# Side-chain substitutions in a minibinder against a DUF5615 protein

A tryptophan, flanked by histidine and leucine, marks the central helix of this site on a DUF5615 domain-containing protein from Chloroflexota. Neighboring loops add valines, a proline and a few charged residues. All structures and outcomes here were computed, with binding effects predicted from modelled interfaces and never measured.

Target sequence: MSLRLYLDDCAFSHVLRRLLREAGHDVETPADVVPPLTGKTDLAHWLHAKAVGRVILTRNPKDFEALHTQDPVHSGVLAIDLDNDPTRDMHHRDVVRAIANLEATGVTIAGGFWSLNSYRW

Starting binder: SRWLRDLLEALEDFEAIVRAGSYTARQVRRMLDLAASLMSSFSGSSREERRIFREARRVFRRLEREYRRMARREQ

Backbone model:
């Protein structure tokens, strides 16, 4: 279990970052970049993640889906979508499990746009 | 267009990271290839869109020059 992740501003949580690191992932956040990318555009996050070879984890997938459609050459996008039933929204541990489930399928994550909601086994 | 302004801002943010020494030459090269690809799709015709695009190109050319200096240092 070792992805190089970049959390966008909407996905960032101290708890989520900790759980992902405990699962063995190398996690970067916008605040970890020097100078920081906190509060910058999705395009800035996209360009940065592609430059450093990190998989984007996002809770606001619409802009990243559009960027993916325009240019599928990247390390991967992992999307957390809101459920129609808010009691089924993914908690932090659900996100970590979904990433592990996606990895267990053996798919190549690079170049893909992946809905983690589909991997809630 | 908002997309062009976002592109210009992103290139300026990237330039700040490069000036801070936070990217390797390879990472800068990768970003430049991506930015060039995005810029090659530009088809705007308004005076304002052309102005923003020219500014983005100026930032891009500064970054190419910096990349060449970085790549030489790593030789």

This 75-residue helical minibinder met the target mainly through its first two helices. It served as the first reference, meaning the best design so far, on which each round was built and against which it was judged.

## Round 1: D13E+A16D

With D13E+A16D, the binder was predicted to grip about as tightly as the reference. In helix 1, Glu13 kept the salt bridge to the target's Lys40 but lost contact with Leu37, while Asp16 lay against the target's Pro35 as alanine had. The longer acid evidently could still pair with the lysine. Neither substitution was kept.

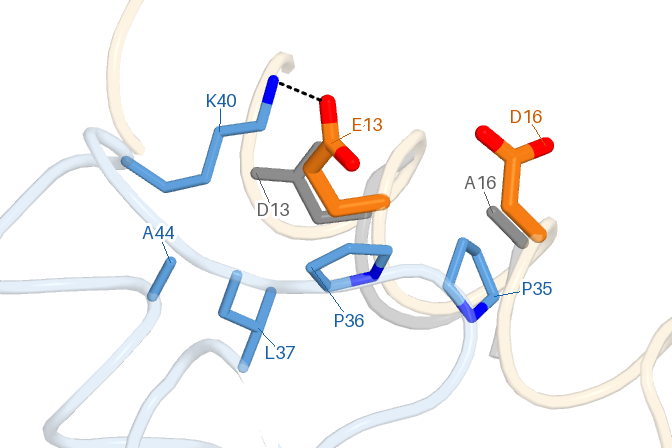
D13E+A16D near the target's Pro35, Leu37 and Lys40, with old side chains gray, new ones orange and target residues blue. Only one of the repeated predictions is pictured each time, with dashes for its possible hydrogen bonds; the text goes by what most predictions agree on, which may be fewer bonds.

## Round 2: D6L+L7R

On this prediction, D6L+L7R made binding much weaker. Early in helix 1, Asp6 had rested on the target's Thr41 and Leu7 on its Leu43. The variant could not be placed reliably. Pushing a charged arginine against a leucine was a plausible cause, though losing Asp6 may also have mattered.

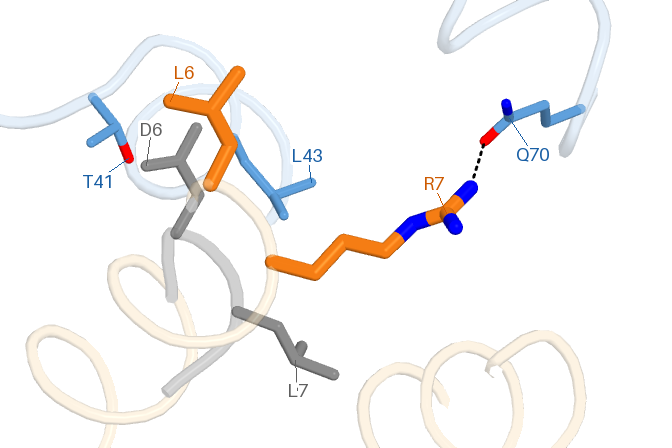
D6L+L7R beside the target's Thr41 and Leu43.

## Round 3: R29G

Predicted affinity after R29G was essentially unchanged. This helix 2 position made no lasting target contact as either arginine or glycine. Glycine can destabilize a helix, but no cost showed here, and the reference stayed.

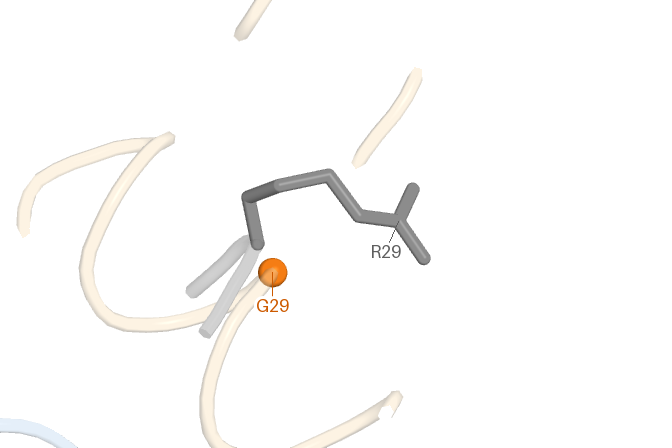
R29G, with no target residue near enough to draw.

## Round 4: R30V

Once R30V was made, the modelled grip roughly matched the reference's. Arg30, in helix 2, had leaned on the target's Ala51 and hydrogen-bonded to its backbone. Valine kept only the packing, suggesting that the hydrogen bond contributed little. Arginine was retained.

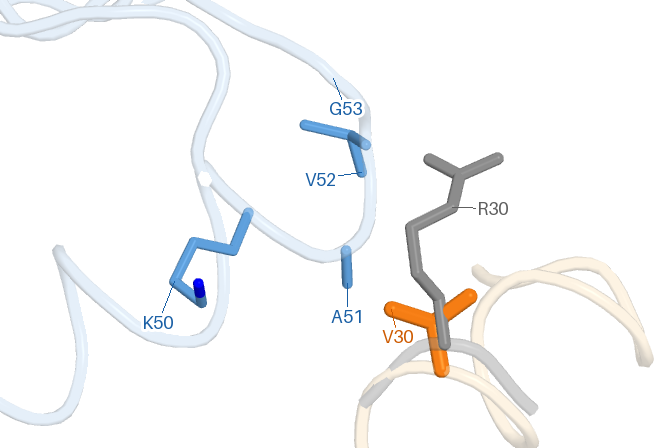
R30V near the target's Lys50, Ala51 and Val52.

## Round 5: D13E+A20G

D13E+A20G was predicted to make binding far weaker. Glu13 preserved the contacts with the target's Leu37 and Lys40, but Gly20, at the end of helix 1, no longer held onto its Val34. Since D13E had been tolerated in round 1, glycine was the likelier culprit, removing a nonpolar methyl group and perhaps loosening the helix.

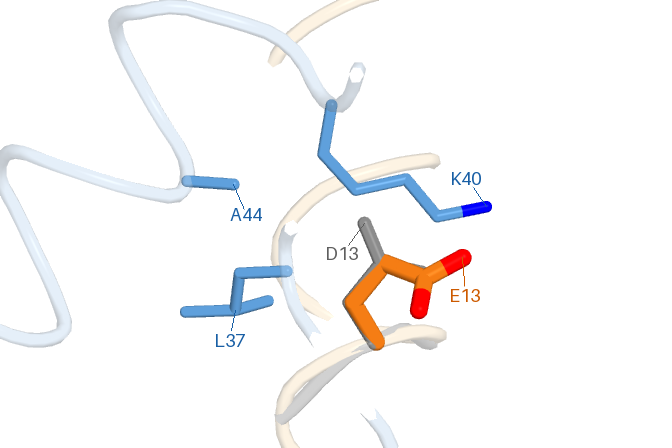
D13E beside the target's Leu37, Lys40 and Ala44.

## Round 6: E9P+R30L

Computed affinity following E9P+R30L came out about the same. Glu9 had only grazed the target's Thr41, and proline made no persistent contact. Leu30 gave up the hydrogen bond to the target's Ala51 and just brushed that residue. Both positions looked peripheral, even with a proline in helix 1, and neither change was adopted.

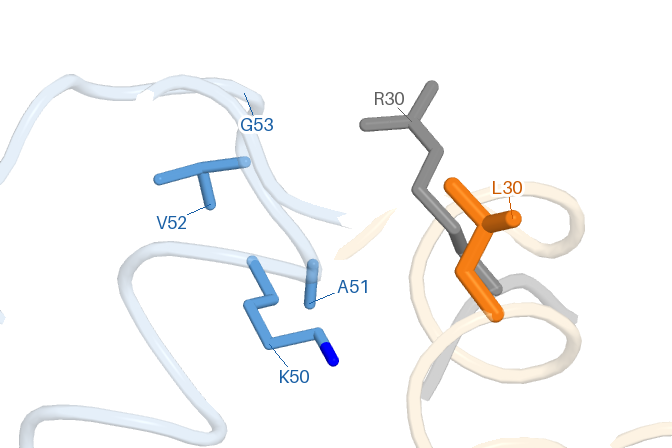
R30L near the target's Lys50, Ala51 and Val52.

## Round 7: Y23L+R69E

With Y23L+R69E, the binder was expected to grip more tightly than the reference. Tyr23, in the loop after helix 1, had hydrogen-bonded to the target's His48 and packed against His48 and Val52. Leucine only skimmed Val52, and position 69 in helix 3 had no regular target contact before or after.

Those local changes did not explain the gain, but the interface shifted elsewhere. The binder's Phe14 reached the target's Ala51, and its Leu34 reached Trp46 and Asp71, although its Ser22 lost a hydrogen bond to the target's Val34 backbone. A smaller loop residue may have let the helices settle differently, but neither substitution was tested alone. Both entered the reference.

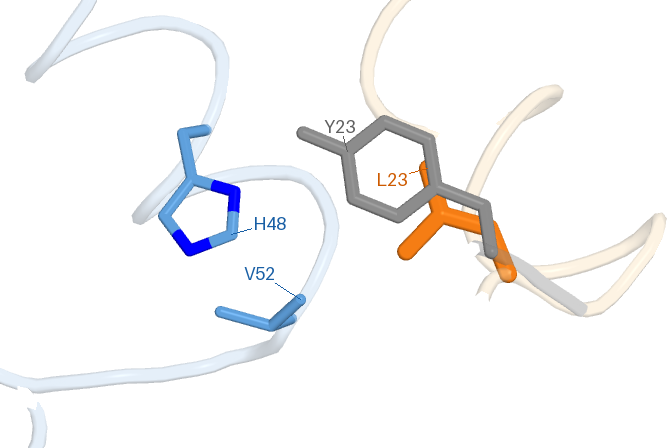
Y23L beside the target's His48 and Val52.

## Round 8: A20Y+L34R

On this prediction, A20Y+L34R weakened binding. Tyr20 still touched the target's Val34. In helix 2, Arg34 gained a salt bridge to the target's Asp71, but gave up leucine's packing on Trp46 and Leu47 and brought positive charge close to Lys50. That trade was probably unfavorable, though the bulky tyrosine could have shared the blame.

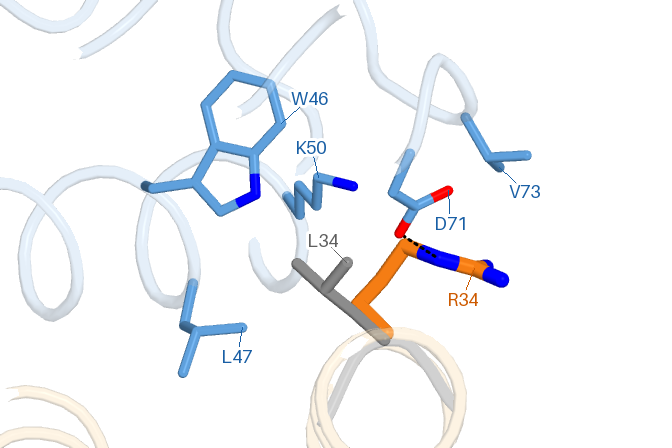
L34R among the target's Trp46, Leu47, Lys50 and Asp71.

## Round 9: D6G+L23V

Predicted affinity after D6G+L23V fell sharply. Asp6 had lain against the target's Thr41, while Leu23 had scarcely reached its Val52, and the variant found no dependable binding position. These modest contacts did not account for so large a drop. Glycine may have destabilized helix 1, or the branched valine may have altered the loop.

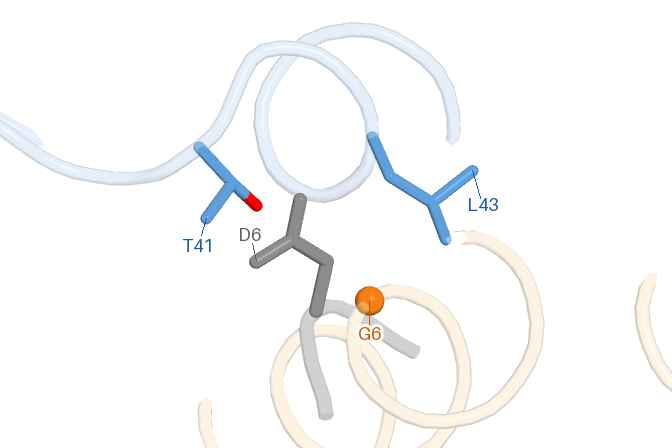
D6G near the target's Thr41 and Leu43.

## Round 10: F14M

Once F14M was made, the modelled grip was tighter than the reference's. Phe14, midway along helix 1, had packed against the target's Ala51. Methionine instead nestled among Leu37, Ala44, Leu47 and His48, and the binder's Ser37 gained a hydrogen bond to the target's Asp71. A flexible nonpolar chain apparently fitted this hollow better than a rigid ring. F14M was carried forward.

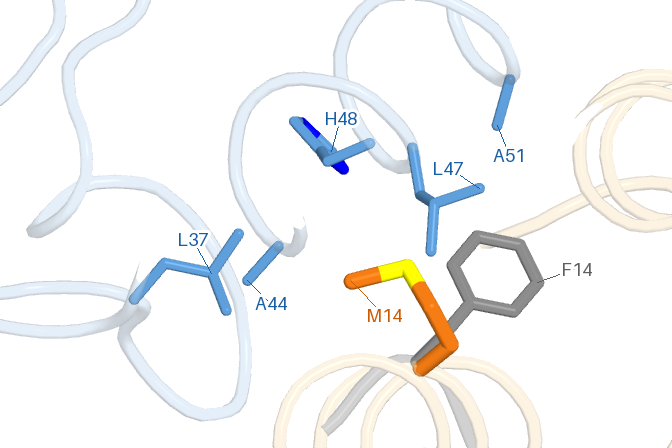
F14M among the target's Leu37, Ala44, Leu47, His48 and Ala51.

## Round 11: I17E+M31R

I17E+M31R was predicted to make binding much weaker. Ile17 in helix 1 had covered the target's Val33, Pro35 and Leu37, and Met31 in helix 2 its Leu47 and Ala51. No reliable complex emerged. Both substitutions put charge against nonpolar surfaces, where shedding water is costly, so either could have been responsible.

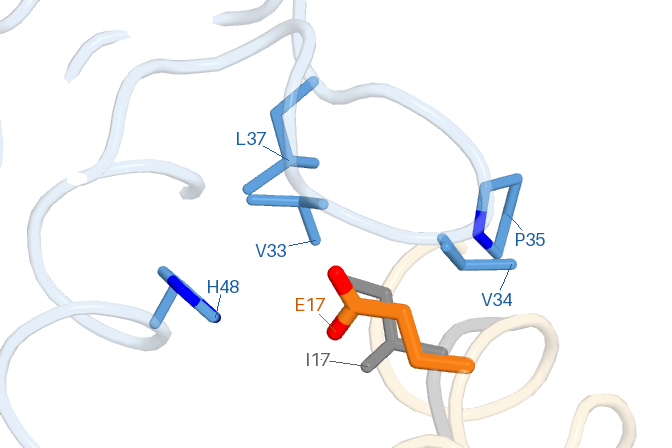
I17E near the target's Val33, Pro35 and Leu37, with the variant overlaid on the earlier design's pose.

## Round 12: E9V

Computed affinity following E9V stayed about level. Glu9 had brushed the target's Lys40 and Thr41, whereas valine made no lasting contact. As with proline, removing this acid seemed to matter little, and the reference stood.

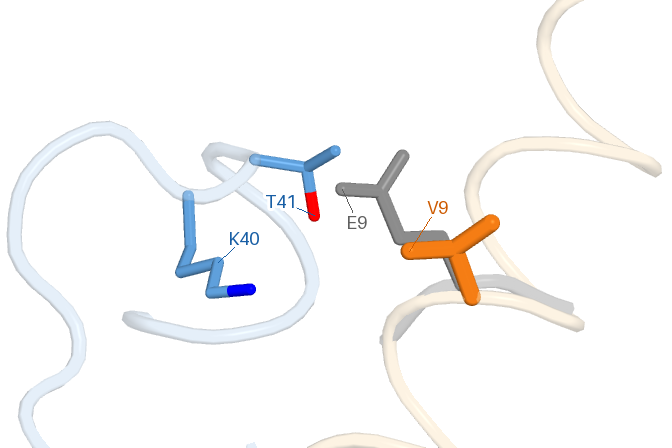
E9V near the target's Lys40 and Thr41.

## Round 13: Q27R+S41G

With Q27R+S41G, the binder was expected to grip far more loosely than the reference. At the start of helix 2, Arg27 kept glutamine's contact with the target's Ala51 and added Val52, but approached the target's like-charged Arg4. Farther along, Gly41 lost serine's hydrogen bond to the target's Gln70. Between them, the binder's Met31 left the target's Leu47 and its Ser37 left Asp71, suggesting that the helix had become poorly seated.

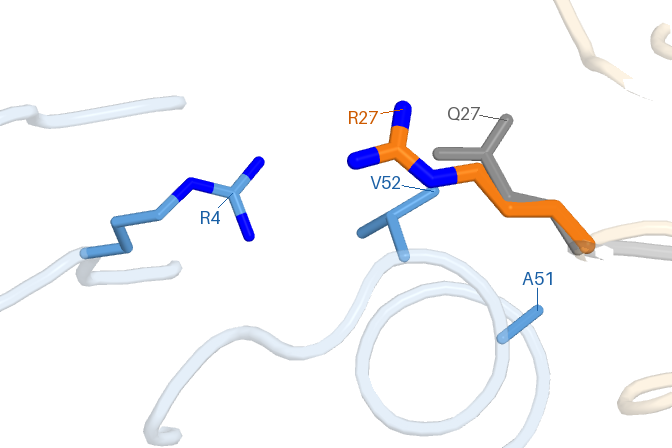
Q27R near the target's Arg4, Ala51 and Val52.

## Round 14: I17N

On this prediction, I17N alone weakened binding greatly. Replacing isoleucine against the target's Val33, Pro35 and Leu37 left no trustworthy binding position. Asparagine is similar in size but polar, so this result, like round 11, pointed to a need for hydrophobic packing here.

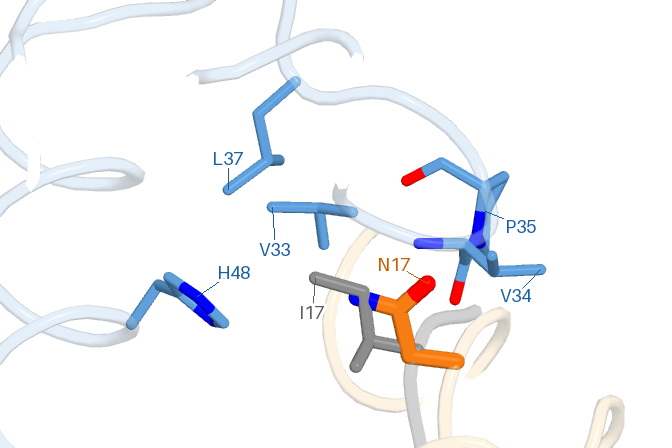
I17N near the target's Val33, Pro35 and Leu37, with the variant overlaid on the earlier design's pose.

## Round 15: M14R+R30T

Predicted affinity after M14R+R30T was far lower. Met14 had filled the hollow around the target's Leu37, Ala44, Leu47 and His48, while Arg30 had met its Lys50 and Ala51. The variant could not be docked convincingly. Because position 30 had earlier accepted valine and leucine, burying a charge at 14 was the more likely problem.

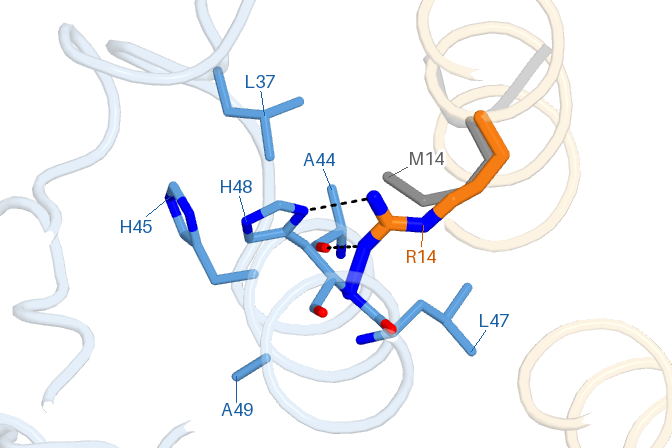
M14R among the target's Leu37, Ala44, Leu47 and His48.

## Round 16: D13V+L38M

Once D13V+L38M was made, the modelled grip was much looser than the reference's. Val13 touched the target's Leu37, Lys40 and Ala44 but could not form the salt bridge, and neighboring Met14 lost most of its packing. Met38, in helix 2, kept leucine's contact with the target's Leu43. Losing the acid seemed the stronger explanation, although it was not isolated.

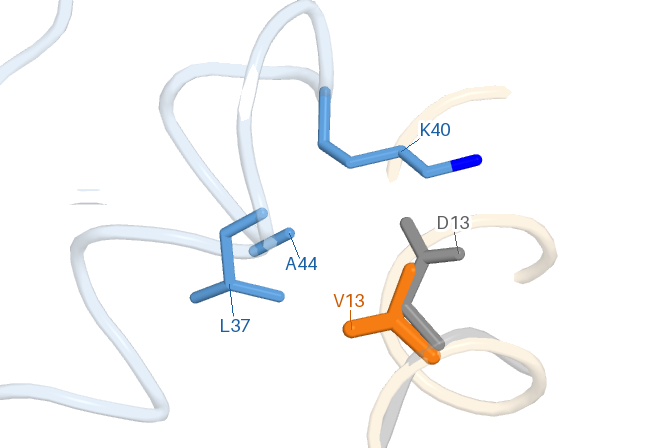
D13V beside the target's Leu37, Lys40 and Ala44.

## Round 17: Q27I+L34Y

Q27I+L34Y was predicted to make binding far weaker. Ile27 still met the target's Ala51. Tyr34 lay against its Lys50 and Ala51, abandoning Trp46, Leu47 and Asp71, so the ring may have been too large for leucine's place. However, the binder's Met31 and Ser37 lost the same contacts as in round 13, which also replaced Gln27, so that position could have contributed.

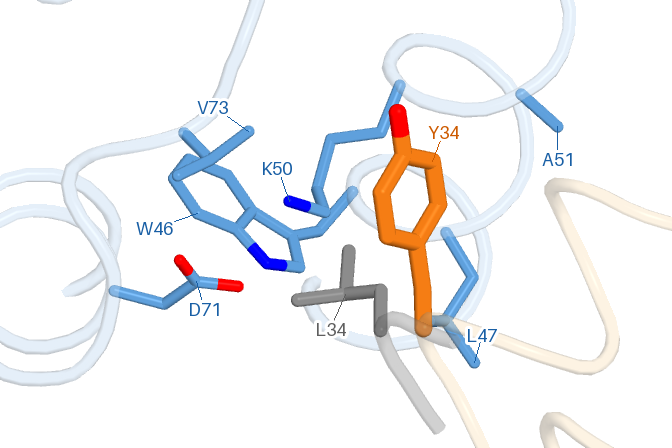
L34Y near the target's Trp46, Leu47, Lys50, Ala51 and Asp71.

## Round 18: A10M+L38V

Computed affinity following A10M+L38V dropped steeply. Ala10 in helix 1 had sat against the target's Leu43 and Ala44, and Leu38 had also touched Leu43. The variant had no well-defined placement. Methionine may have crowded a close approach between helices, while the shorter valine may have weakened the packing.

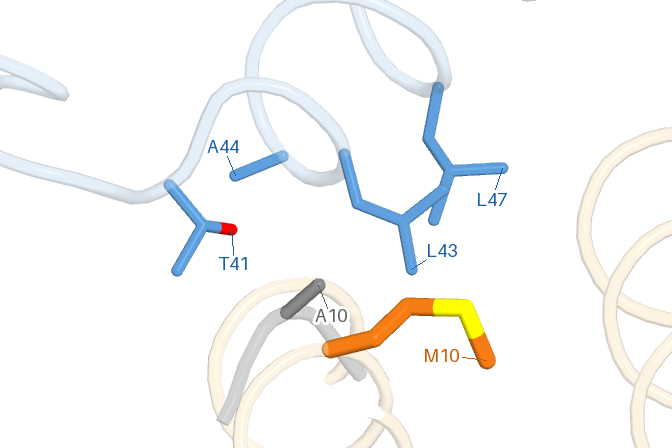
A10M near the target's Thr41, Leu43, Ala44 and Leu47.

## Round 19: W3Y

With W3Y, the binder was expected to grip about as tightly as the reference. Near the start of helix 1, tyrosine rested on the target's Leu43 just as tryptophan had. Either aromatic ring appeared adequate, and tryptophan stayed.

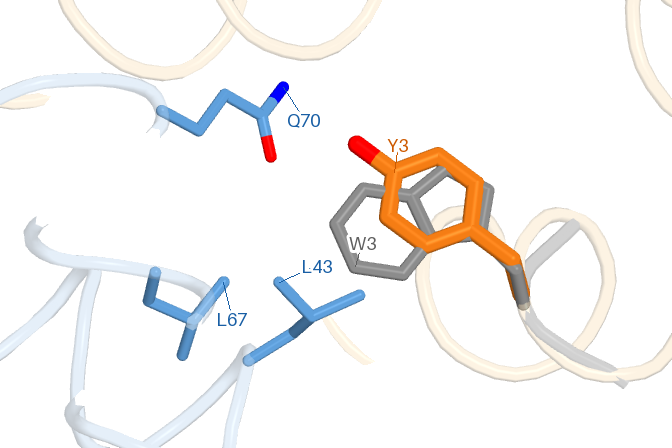
W3Y near the target's Leu43, Leu67 and Gln70.

## What the target wants from a binder

The best design combined Y23L+R69E with F14M and was predicted to bind far more strongly than the starting binder.

Final binder: SRWLRDLLEALEDMEAIVRAGSLTARQVRRMLDLAASLMSSFSGSSREERRIFREARRVFRRLEREYREMARREQ

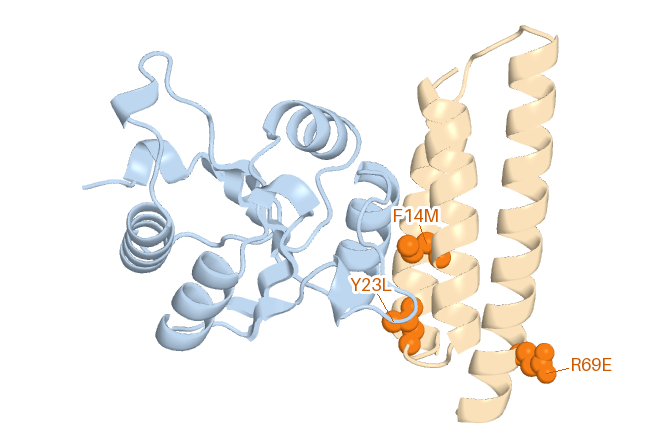
The final complex, with the target pale blue, the binder pale orange and side chains that differ from the start shown as orange spheres.

The predictions favored a nonpolar core, with the clearest evidence at two binder positions: flexible Met14 among the target's Leu37, Ala44, Leu47 and His48, and Ile17 against its Val33, Pro35 and Leu37. Paired substitutions more tentatively supported keeping alanine at binder positions 10 and 20, Met31 over the target's Leu47, and Leu34 against its Trp46 and Leu47.

Around that core, the models favored an acid at binder position 13 to pair with the target's Lys40. The binder's Ser37 and Ser41 supplied hydrogen bonds to the target's Asp71 and Gln70. Binder positions 9, 29 and 30 looked tolerant, position 3 accepted either aromatic tried, and Leu23 helped only as far as its pairing with Glu69 could show.

The predictions argued against polar or charged side chains in the core, extra bulk at binder positions 10 and 34, and positive charge near the target's Arg4 or Lys50 from positions 27 and 34. Every variant that put glycine at a contacting position also fared much worse, though each carried a second substitution.